# Shaping a helical minibinder to a winged helix-turn-helix domain

The target is a winged helix-turn-helix domain from the archaeal order Haloferacales. Its site spans the end of a helix, neighboring strands and nearby loops, and faces two helices of an 87-residue minibinder.

Target sequence: MYNPTNRSLGPLSGDAYEILLTAIEPSEGIAPEKALGNLREEGFSDGDAEFAIERLLLRGYLYEVDGELFITERAGSSSE

Starting binder: SALERVKAYLRERARLFIAALAEDDGASAEDALIAQHSLSQIGRHRALRNGLSRRERREVERVVRELRREVAEFIERKLAERARRAQ

Computed backbone of the complex, before any changes:
Amino acid sequence: MYNPTNRSLGPLSGDAYEILLTAIEPSEGIAPEKALGNLREEGFSDGDAEFAIERLLLRGYLYEVDGELFITERAGSSSE
Amino acid sequence: SALERVKAYLRERARLFIAALAEDDGASAEDALIAQHSLSQIGRHRALRNGLSRRERREVERVVRELRREVAEFIERKLAERARRAQ
């Protein structure tokens, strides 16, 4: 089964993205430590959680403002 | 200044996005679009906006438009190059 979210993320970062999508309300920030905690609750090691979040930031699926992480809202998924 | 910090942050994010797209032979227009959305959302974020005057917010909007165009132009060039190699 393929994940239509983004094939270039890989399975680790793709799984992390799906978890964070359910844990973070749109337009609400989360402390990085809490995001790591959410991933650890789903079975990620500390290293895997850190790697996945760094990858999501690098590819623009997350962004950071004032020390908090936010999920980038994609076109066609907002307000419609 | 707060304005210059925001502008520098946005420029660094855009540089990193372009570098990531450049290194990904499978990069698509959608990958570049998510990066462009990220830049816009950073630039209009409440935490940054509250520290800026109305004039400064307009300047950030201008920088975001410029950076989004750079990302879009980069992916267009990359996709065109990929298409030529496939011929």

All structures and outcomes here come from computer prediction, not measurement. Each trial makes its swaps in the binder and is compared with the best design so far, initially the starting one.

## Trial 1. Positions 41 and 42

Swapping glutamine 41 to asparagine and isoleucine 42 to alanine is computed to be unfavorable. Both second-helix residues still touch target Tyr63, and Asn41 keeps the hydrogen bond to the target's Glu73 backbone, though with less surrounding contact. Smaller side chains may cover this surface less well.

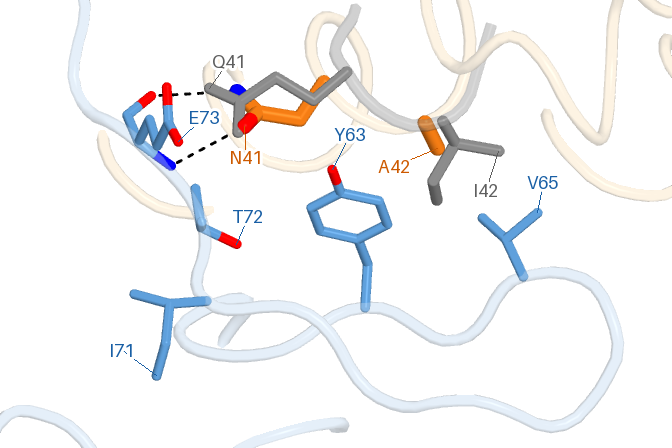
Glutamine 41 to asparagine and isoleucine 42 to alanine near target Tyr63 and Glu73, with old side chains gray, new ones orange and target residues blue. The close-ups each come from a single predicted structure, whose polar contacts are dashed; a bond that most other predictions lack is treated as absent in the text.

## Trial 2. Positions 21 and 41

Leucine 21 to glycine with glutamine 41 to serine is predicted to be roughly neutral, and is not kept. Leu21, in the first helix, only grazes target Arg59. Ser41 gives up target Thr72 but preserves the Glu73 backbone bond, suggesting that a small polar residue can serve here.

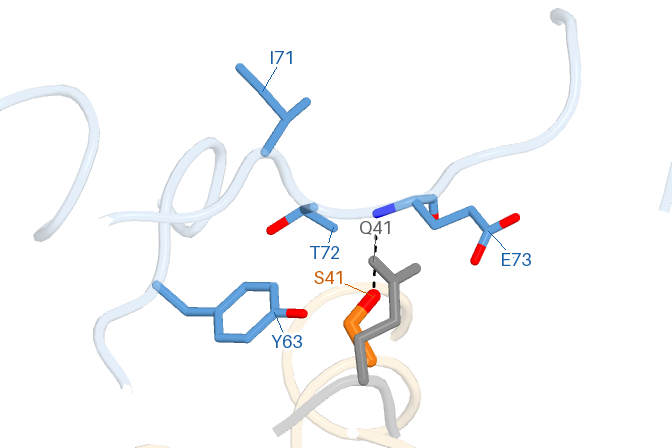
Glutamine 41 to serine beside target Tyr63, Thr72 and Glu73.

## Trial 3. Positions 9 and 31

Tyrosine 9 to alanine and aspartate 31 to histidine bring a large predicted loss. Alanine cannot make tyrosine's hydrogen bond to the target's Glu64 backbone. Histidine rests against target Ser8 but lacks the negative charge that pairs aspartate with target Arg59. Either change could be responsible.

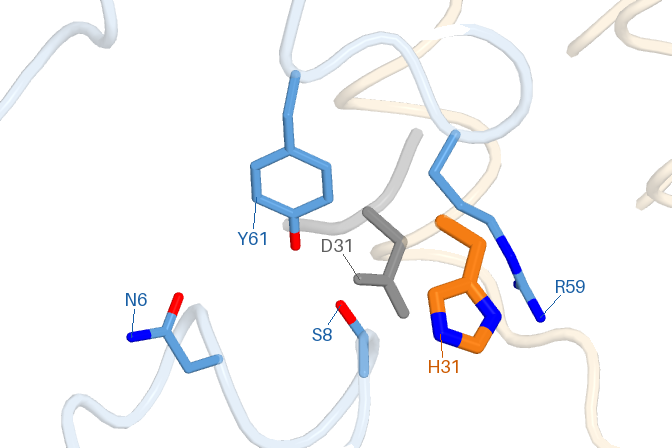
Aspartate 31 to histidine near target Ser8 and Arg59.

## Trial 4. Positions 16 and 41

Changing leucine 16 to asparagine and glutamine 41 to arginine is predicted to destabilize the complex strongly. Position 16 brushes target Leu58 either way. Arg41 retains only target Tyr63 and loses the Glu73 backbone bond, perhaps because it is too long to fit.

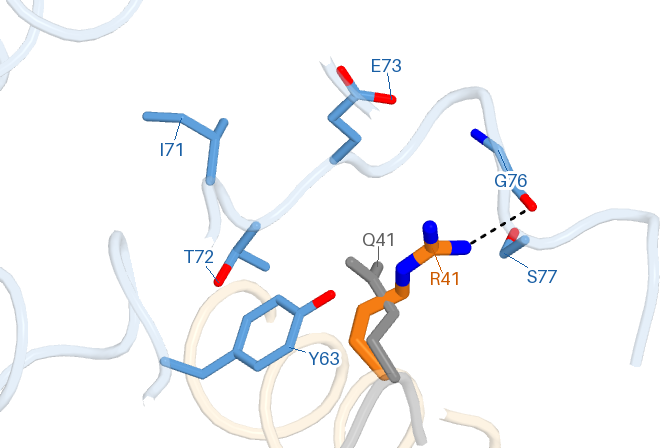
Glutamine 41 to arginine with target Tyr63, Thr72 and Glu73.

## Trial 5. Positions 41 and 42

Glutamine 41 to tyrosine plus isoleucine 42 to leucine is computed to be very unfavorable. Both touch target Tyr63, but the ring at 41 forfeits the Glu73 backbone bond, and binder His37 leaves target Arg74. A new hydrogen bond from binder Asp31 to target Tyr61 apparently cannot compensate.

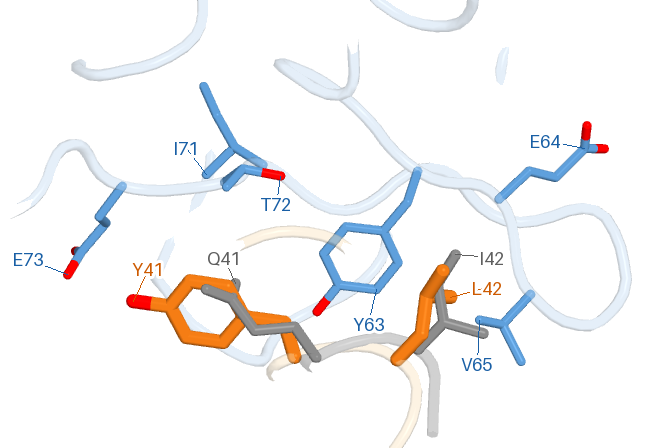
Glutamine 41 to tyrosine and isoleucine 42 to leucine around target Tyr63 and Thr72.

## Trial 6. Positions 13 and 47

A predicted loss follows arginine 13 to glutamate and alanine 47 to isoleucine. Ile47 settles more closely against target Val65 and Asp66, but Glu13 loses arginine's hydrogen bond to the target's Leu57 backbone. A carboxylate cannot donate to a backbone carbonyl, which may outweigh the added packing.

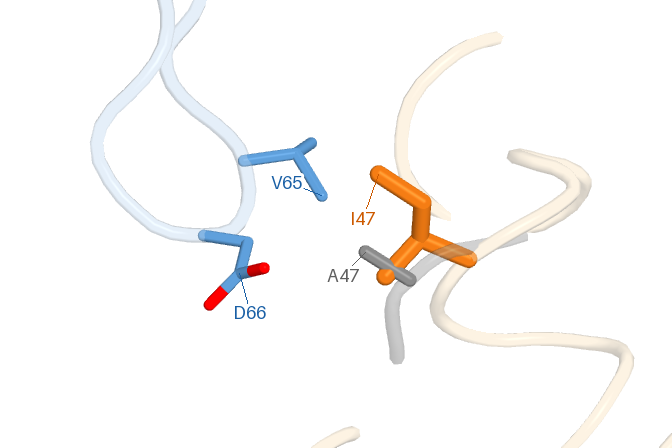
Alanine 47 to isoleucine beside target Val65 and Asp66.

## Trial 7. Positions 13 and 41

Arginine 13 to leucine with glutamine 41 to tryptophan gives a large predicted loss. The binder can no longer be placed reliably, so its new contacts are unknown. Both swaps put hydrophobic groups where polar ones bond to the target backbone, at Leu57 and Glu73, a plausible cause.

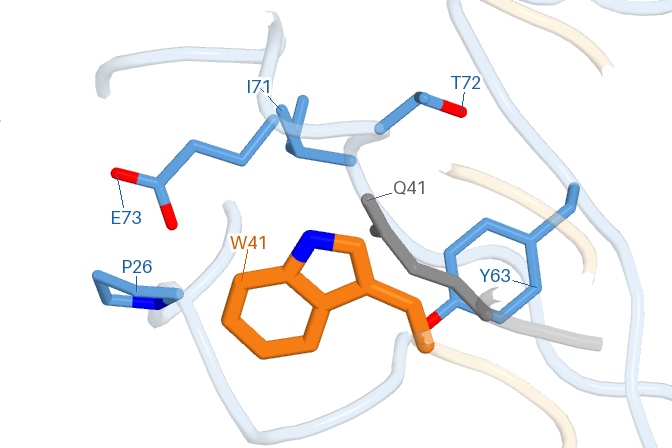
Glutamine 41 to tryptophan near target Tyr63, Thr72 and Glu73.

## Trial 8. Positions 24 and 31

Aspartate 24 to glycine and aspartate 31 to lysine are predicted to destabilize the complex severely. The binding geometry becomes uncertain. The original aspartates, in the loop and second helix, both form salt bridges with target Arg59; removing them and adding a positive charge probably leaves that arginine poorly matched.

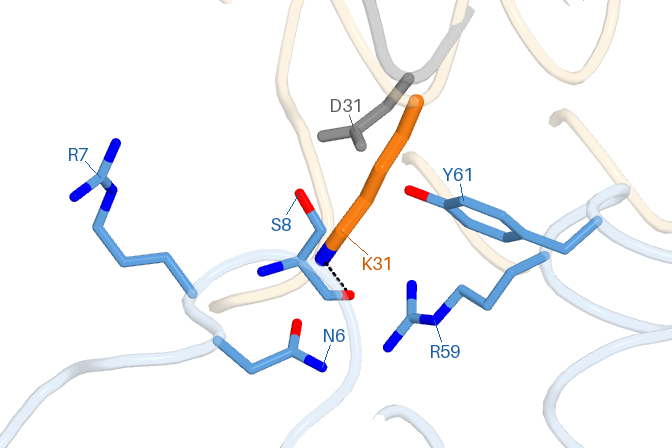
Aspartate 31 to lysine near target Ser8 and Arg59.

## Trial 9. Positions 9 and 34

Tyrosine 9 to histidine with isoleucine 34 to tryptophan is computed to be highly unfavorable. The shorter His9 loses the bond to the target's Glu64 backbone. Trp34 hydrogen-bonds to target Tyr61 and reaches Thr72, but abandons isoleucine's contact with Gly60, so its bulk may be a poor fit.

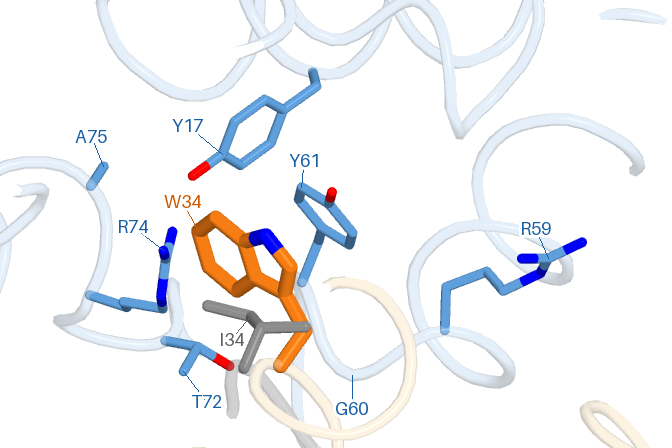
Isoleucine 34 to tryptophan among target Gly60, Tyr61, Thr72 and Arg74.

## Trial 10. Positions 16 and 30

Leucine 16 to phenylalanine and glutamate 30 to proline produce a predicted loss. The larger Phe16 still only skims target Leu58. Pro30 removes the salt bridge with target Arg74, the likelier cost, and may also disturb its helix.

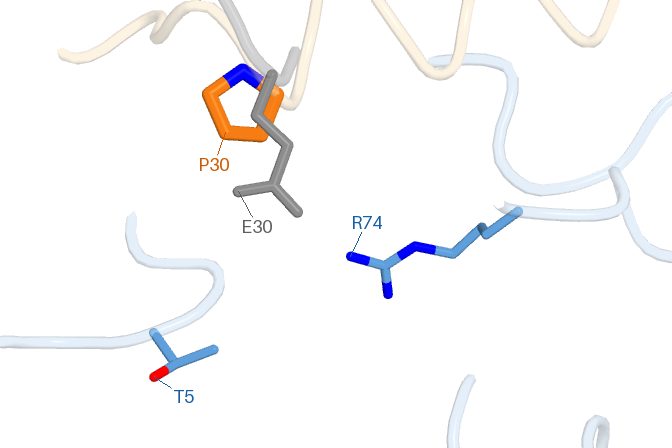
Glutamate 30 to proline near target Arg74.

## Trial 11. Positions 17 and 46

Phenylalanine 17 to histidine with arginine 46 to leucine is predicted to stabilize the complex. Phenylalanine lies across target Leu58, Arg59 and Gly60, whereas histidine hydrogen-bonds to the Leu58 backbone, plausibly satisfying an exposed carbonyl at the helix end. Arg46 has no lasting contact, but Leu46 meets target Val65 as binder Leu48 leaves it.

Binder His45 also gains a hydrogen bond to target Tyr63, and binder Arg49 a salt bridge with target Asp66. The credit cannot be divided, and both swaps carry forward into the best design so far.

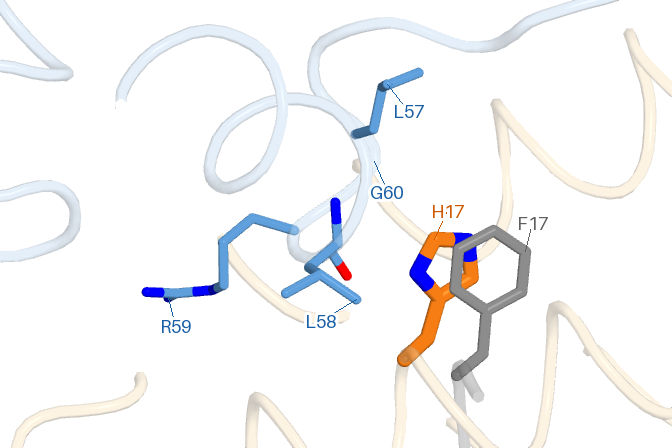
Phenylalanine 17 to histidine beside target Leu58, Arg59 and Gly60.

## Trial 12. Positions 20 and 30

A large predicted loss comes with alanine 20 to proline and glutamate 30 to aspartate. Pro20 touches target Arg59 as well as Leu58, but may distort the first helix. Asp30 keeps its charge yet loses target Arg74, suggesting that this salt bridge needs glutamate's reach.

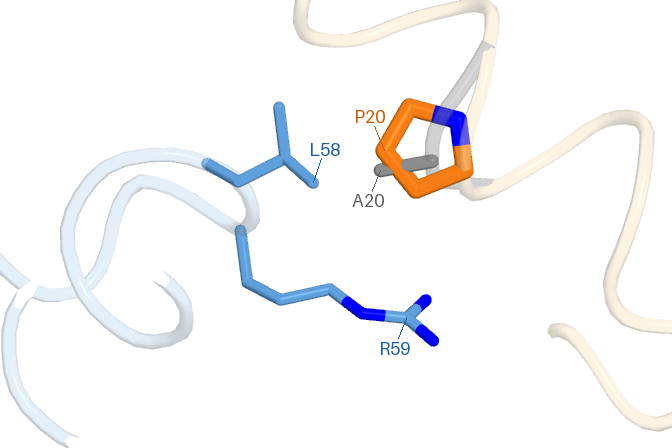
Alanine 20 to proline against target Leu58 and Arg59.

## Trial 13. Positions 13 and 17

Swapping arginine 13 to glutamine and histidine 17 to phenylalanine is computed to be unfavorable. The hydrogen bonds to the target backbone at Leu57 and Leu58 disappear, although Phe17 lies against Leu58 and Gly60. Glutamine can donate a hydrogen bond, but seems too short here.

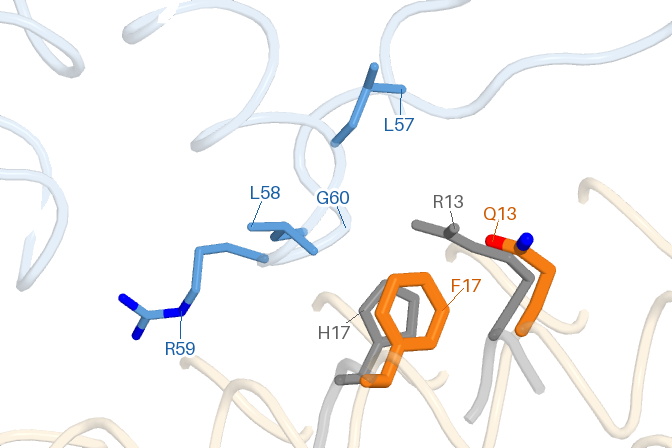
Histidine 17 to phenylalanine and arginine 13 to glutamine near target Leu57 and Leu58.

## Trial 14. Positions 38 and 42

Serine 38 to asparagine with isoleucine 42 to leucine is predicted to destabilize the complex. Where serine simply touches target Gly60 and Thr72, asparagine hydrogen-bonds to Thr72 and the Gly60 and Leu62 backbone. Leu42 keeps target Tyr63, while binder His45 loses target Val65. These contacts do not readily explain the result.

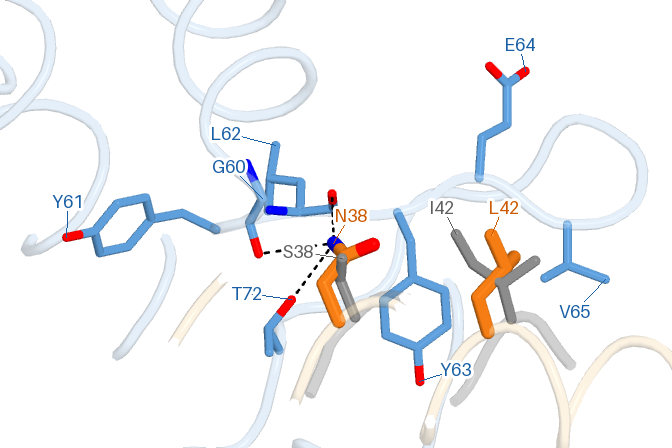
Serine 38 to asparagine and isoleucine 42 to leucine near target Gly60, Leu62, Tyr63 and Thr72.

## Trial 15. Positions 41 and 44

Glutamine 41 to phenylalanine and arginine 44 to glutamate are computed to be strongly unfavorable. Like tyrosine, Phe41 touches target Tyr63 and Thr72 without bonding to the Glu73 backbone. Position 44 loses only a glancing contact with target Ser78, though its new charge might repel target Glu73.

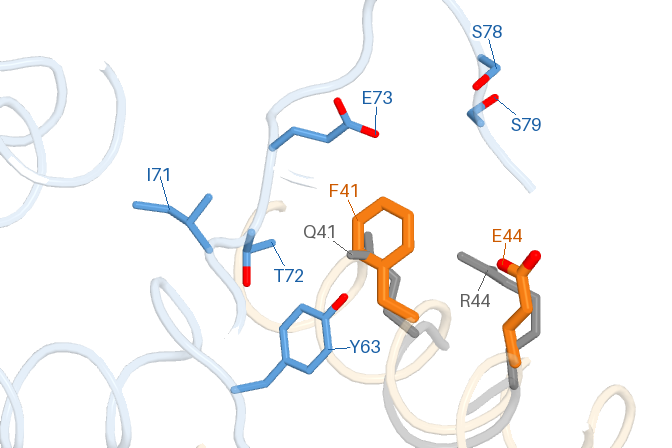
Glutamine 41 to phenylalanine and arginine 44 to glutamate near target Tyr63, Glu73 and Ser78.

## Trial 16. Positions 37 and 41

Histidine 37 to aspartate with glutamine 41 to asparagine yields a predicted gain. His37 by now only skims the target loop from Thr72 to Arg74, whereas Asp37 forms a salt bridge with Arg74 and a hydrogen bond to the Ala75 backbone. Asn41 preserves glutamine's contacts, and binder Arg44 gains a salt bridge with target Glu73.

Better charge matching along this loop is a likely explanation, though neither swap is tested alone. Both join the best design so far.

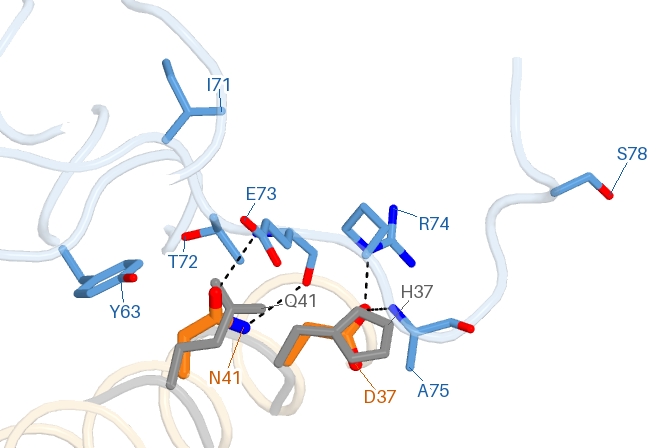
Glutamine 41 to asparagine and histidine 37 to aspartate along target Thr72, Glu73, Arg74 and Ala75.

## Trial 17. Positions 16 and 31

Leucine 16 to arginine and aspartate 31 to serine lead to a predicted loss. Leu16 now rests on target Leu58, a contact arginine gives up. Ser31 loses aspartate's salt bridge with target Arg59 and hydrogen bond to Ser8. Binder Arg13 also releases the target's Leu57 backbone, so the cost may be spread widely.

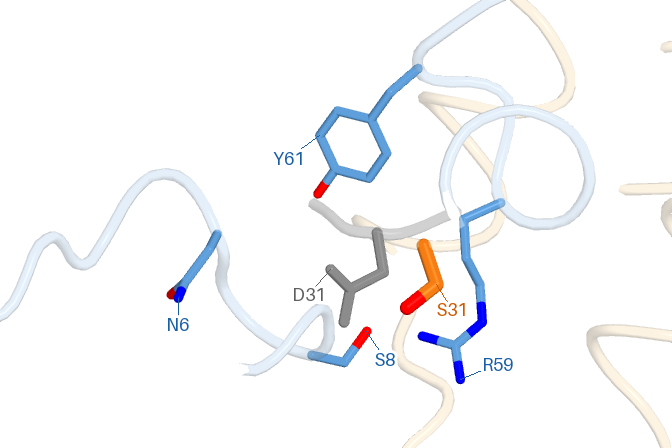
Aspartate 31 to serine near target Ser8 and Arg59.

## Trial 18. Positions 17 and 45

Histidine 17 to alanine with histidine 45 to phenylalanine is predicted to destabilize the complex greatly. Ala17 cannot bond to the target's Leu58 backbone. Phe45 keeps target Val65 and Phe70 but loses Tyr63, hydrogen bond included. Binder Arg13 and Arg49 also lose contacts with target Leu57 and Val65, respectively. The histidines' polar nitrogens appear to matter.

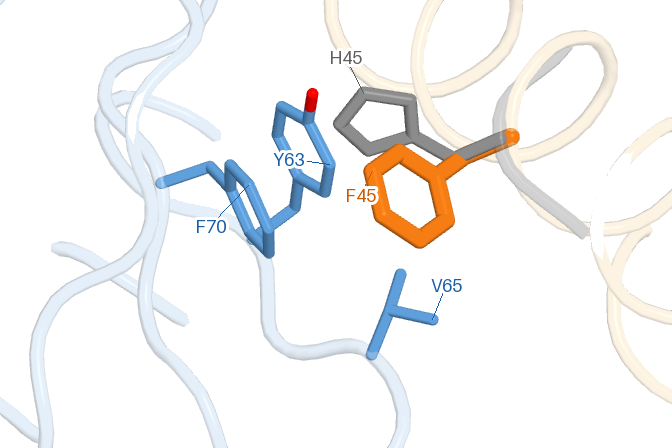
Histidine 45 to phenylalanine among target Tyr63, Val65 and Phe70.

## Trial 19. Positions 34 and 38

Isoleucine 34 to tryptophan and serine 38 to histidine cause a large predicted loss. No dependable arrangement of the complex emerges. The original residues, a helical turn apart, both lie against target Gly60, where the larger rings probably lack room.

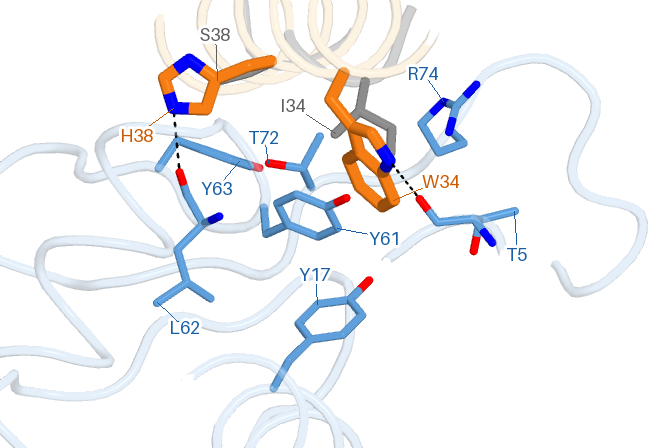
Isoleucine 34 to tryptophan and serine 38 to histidine near target Tyr61, Thr72 and Arg74.

## What this target wants from a binder

The best design overall comes from trial 16 and carries His17, Asp37, Asn41 and Leu46. It shows a large predicted gain over the start, with a confidently modelled interface, although Leu46 is no longer among its clear contacts.

Final binder: SALERVKAYLRERARLHIAALAEDDGASAEDALIAQDSLSNIGRHLALRNGLSRRERREVERVVRELRREVAEFIERKLAERARRAQ

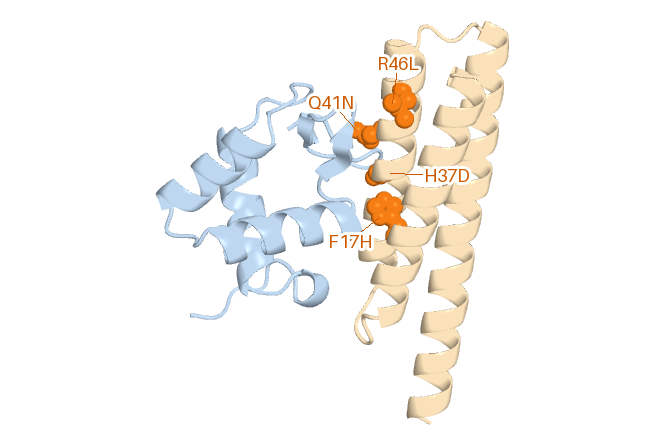
The final complex, with the target pale blue, the binder pale orange and side chains that differ from the start as orange spheres.

Because swaps come in pairs, preferences at single positions are inferences. The predictions favor polar side chains that reach the target backbone: binder Tyr9 to Glu64, Arg13 to Leu57, His17 to Leu58, and a modest-sized residue at 41, such as asparagine, to Glu73. They also favor matched charges, with binder Asp24 and Asp31 at target Arg59, Glu30 and Asp37 at Arg74, Arg44 at Glu73, and Arg49 at Asp66.

Among the packing contacts, the predictions favor binder Leu16 and Ala20 against target Leu58, compact Ile34 and Ser38 over Gly60, and Ile42 on Tyr63. Binder His45 suits the target's Tyr63, Val65 and Phe70 patch by offering both a ring and a hydrogen bond. They disfavor aromatics or arginine at 41, larger residues at 34 and 38, proline at 20 or 30, and removing the acids that face the target's arginines.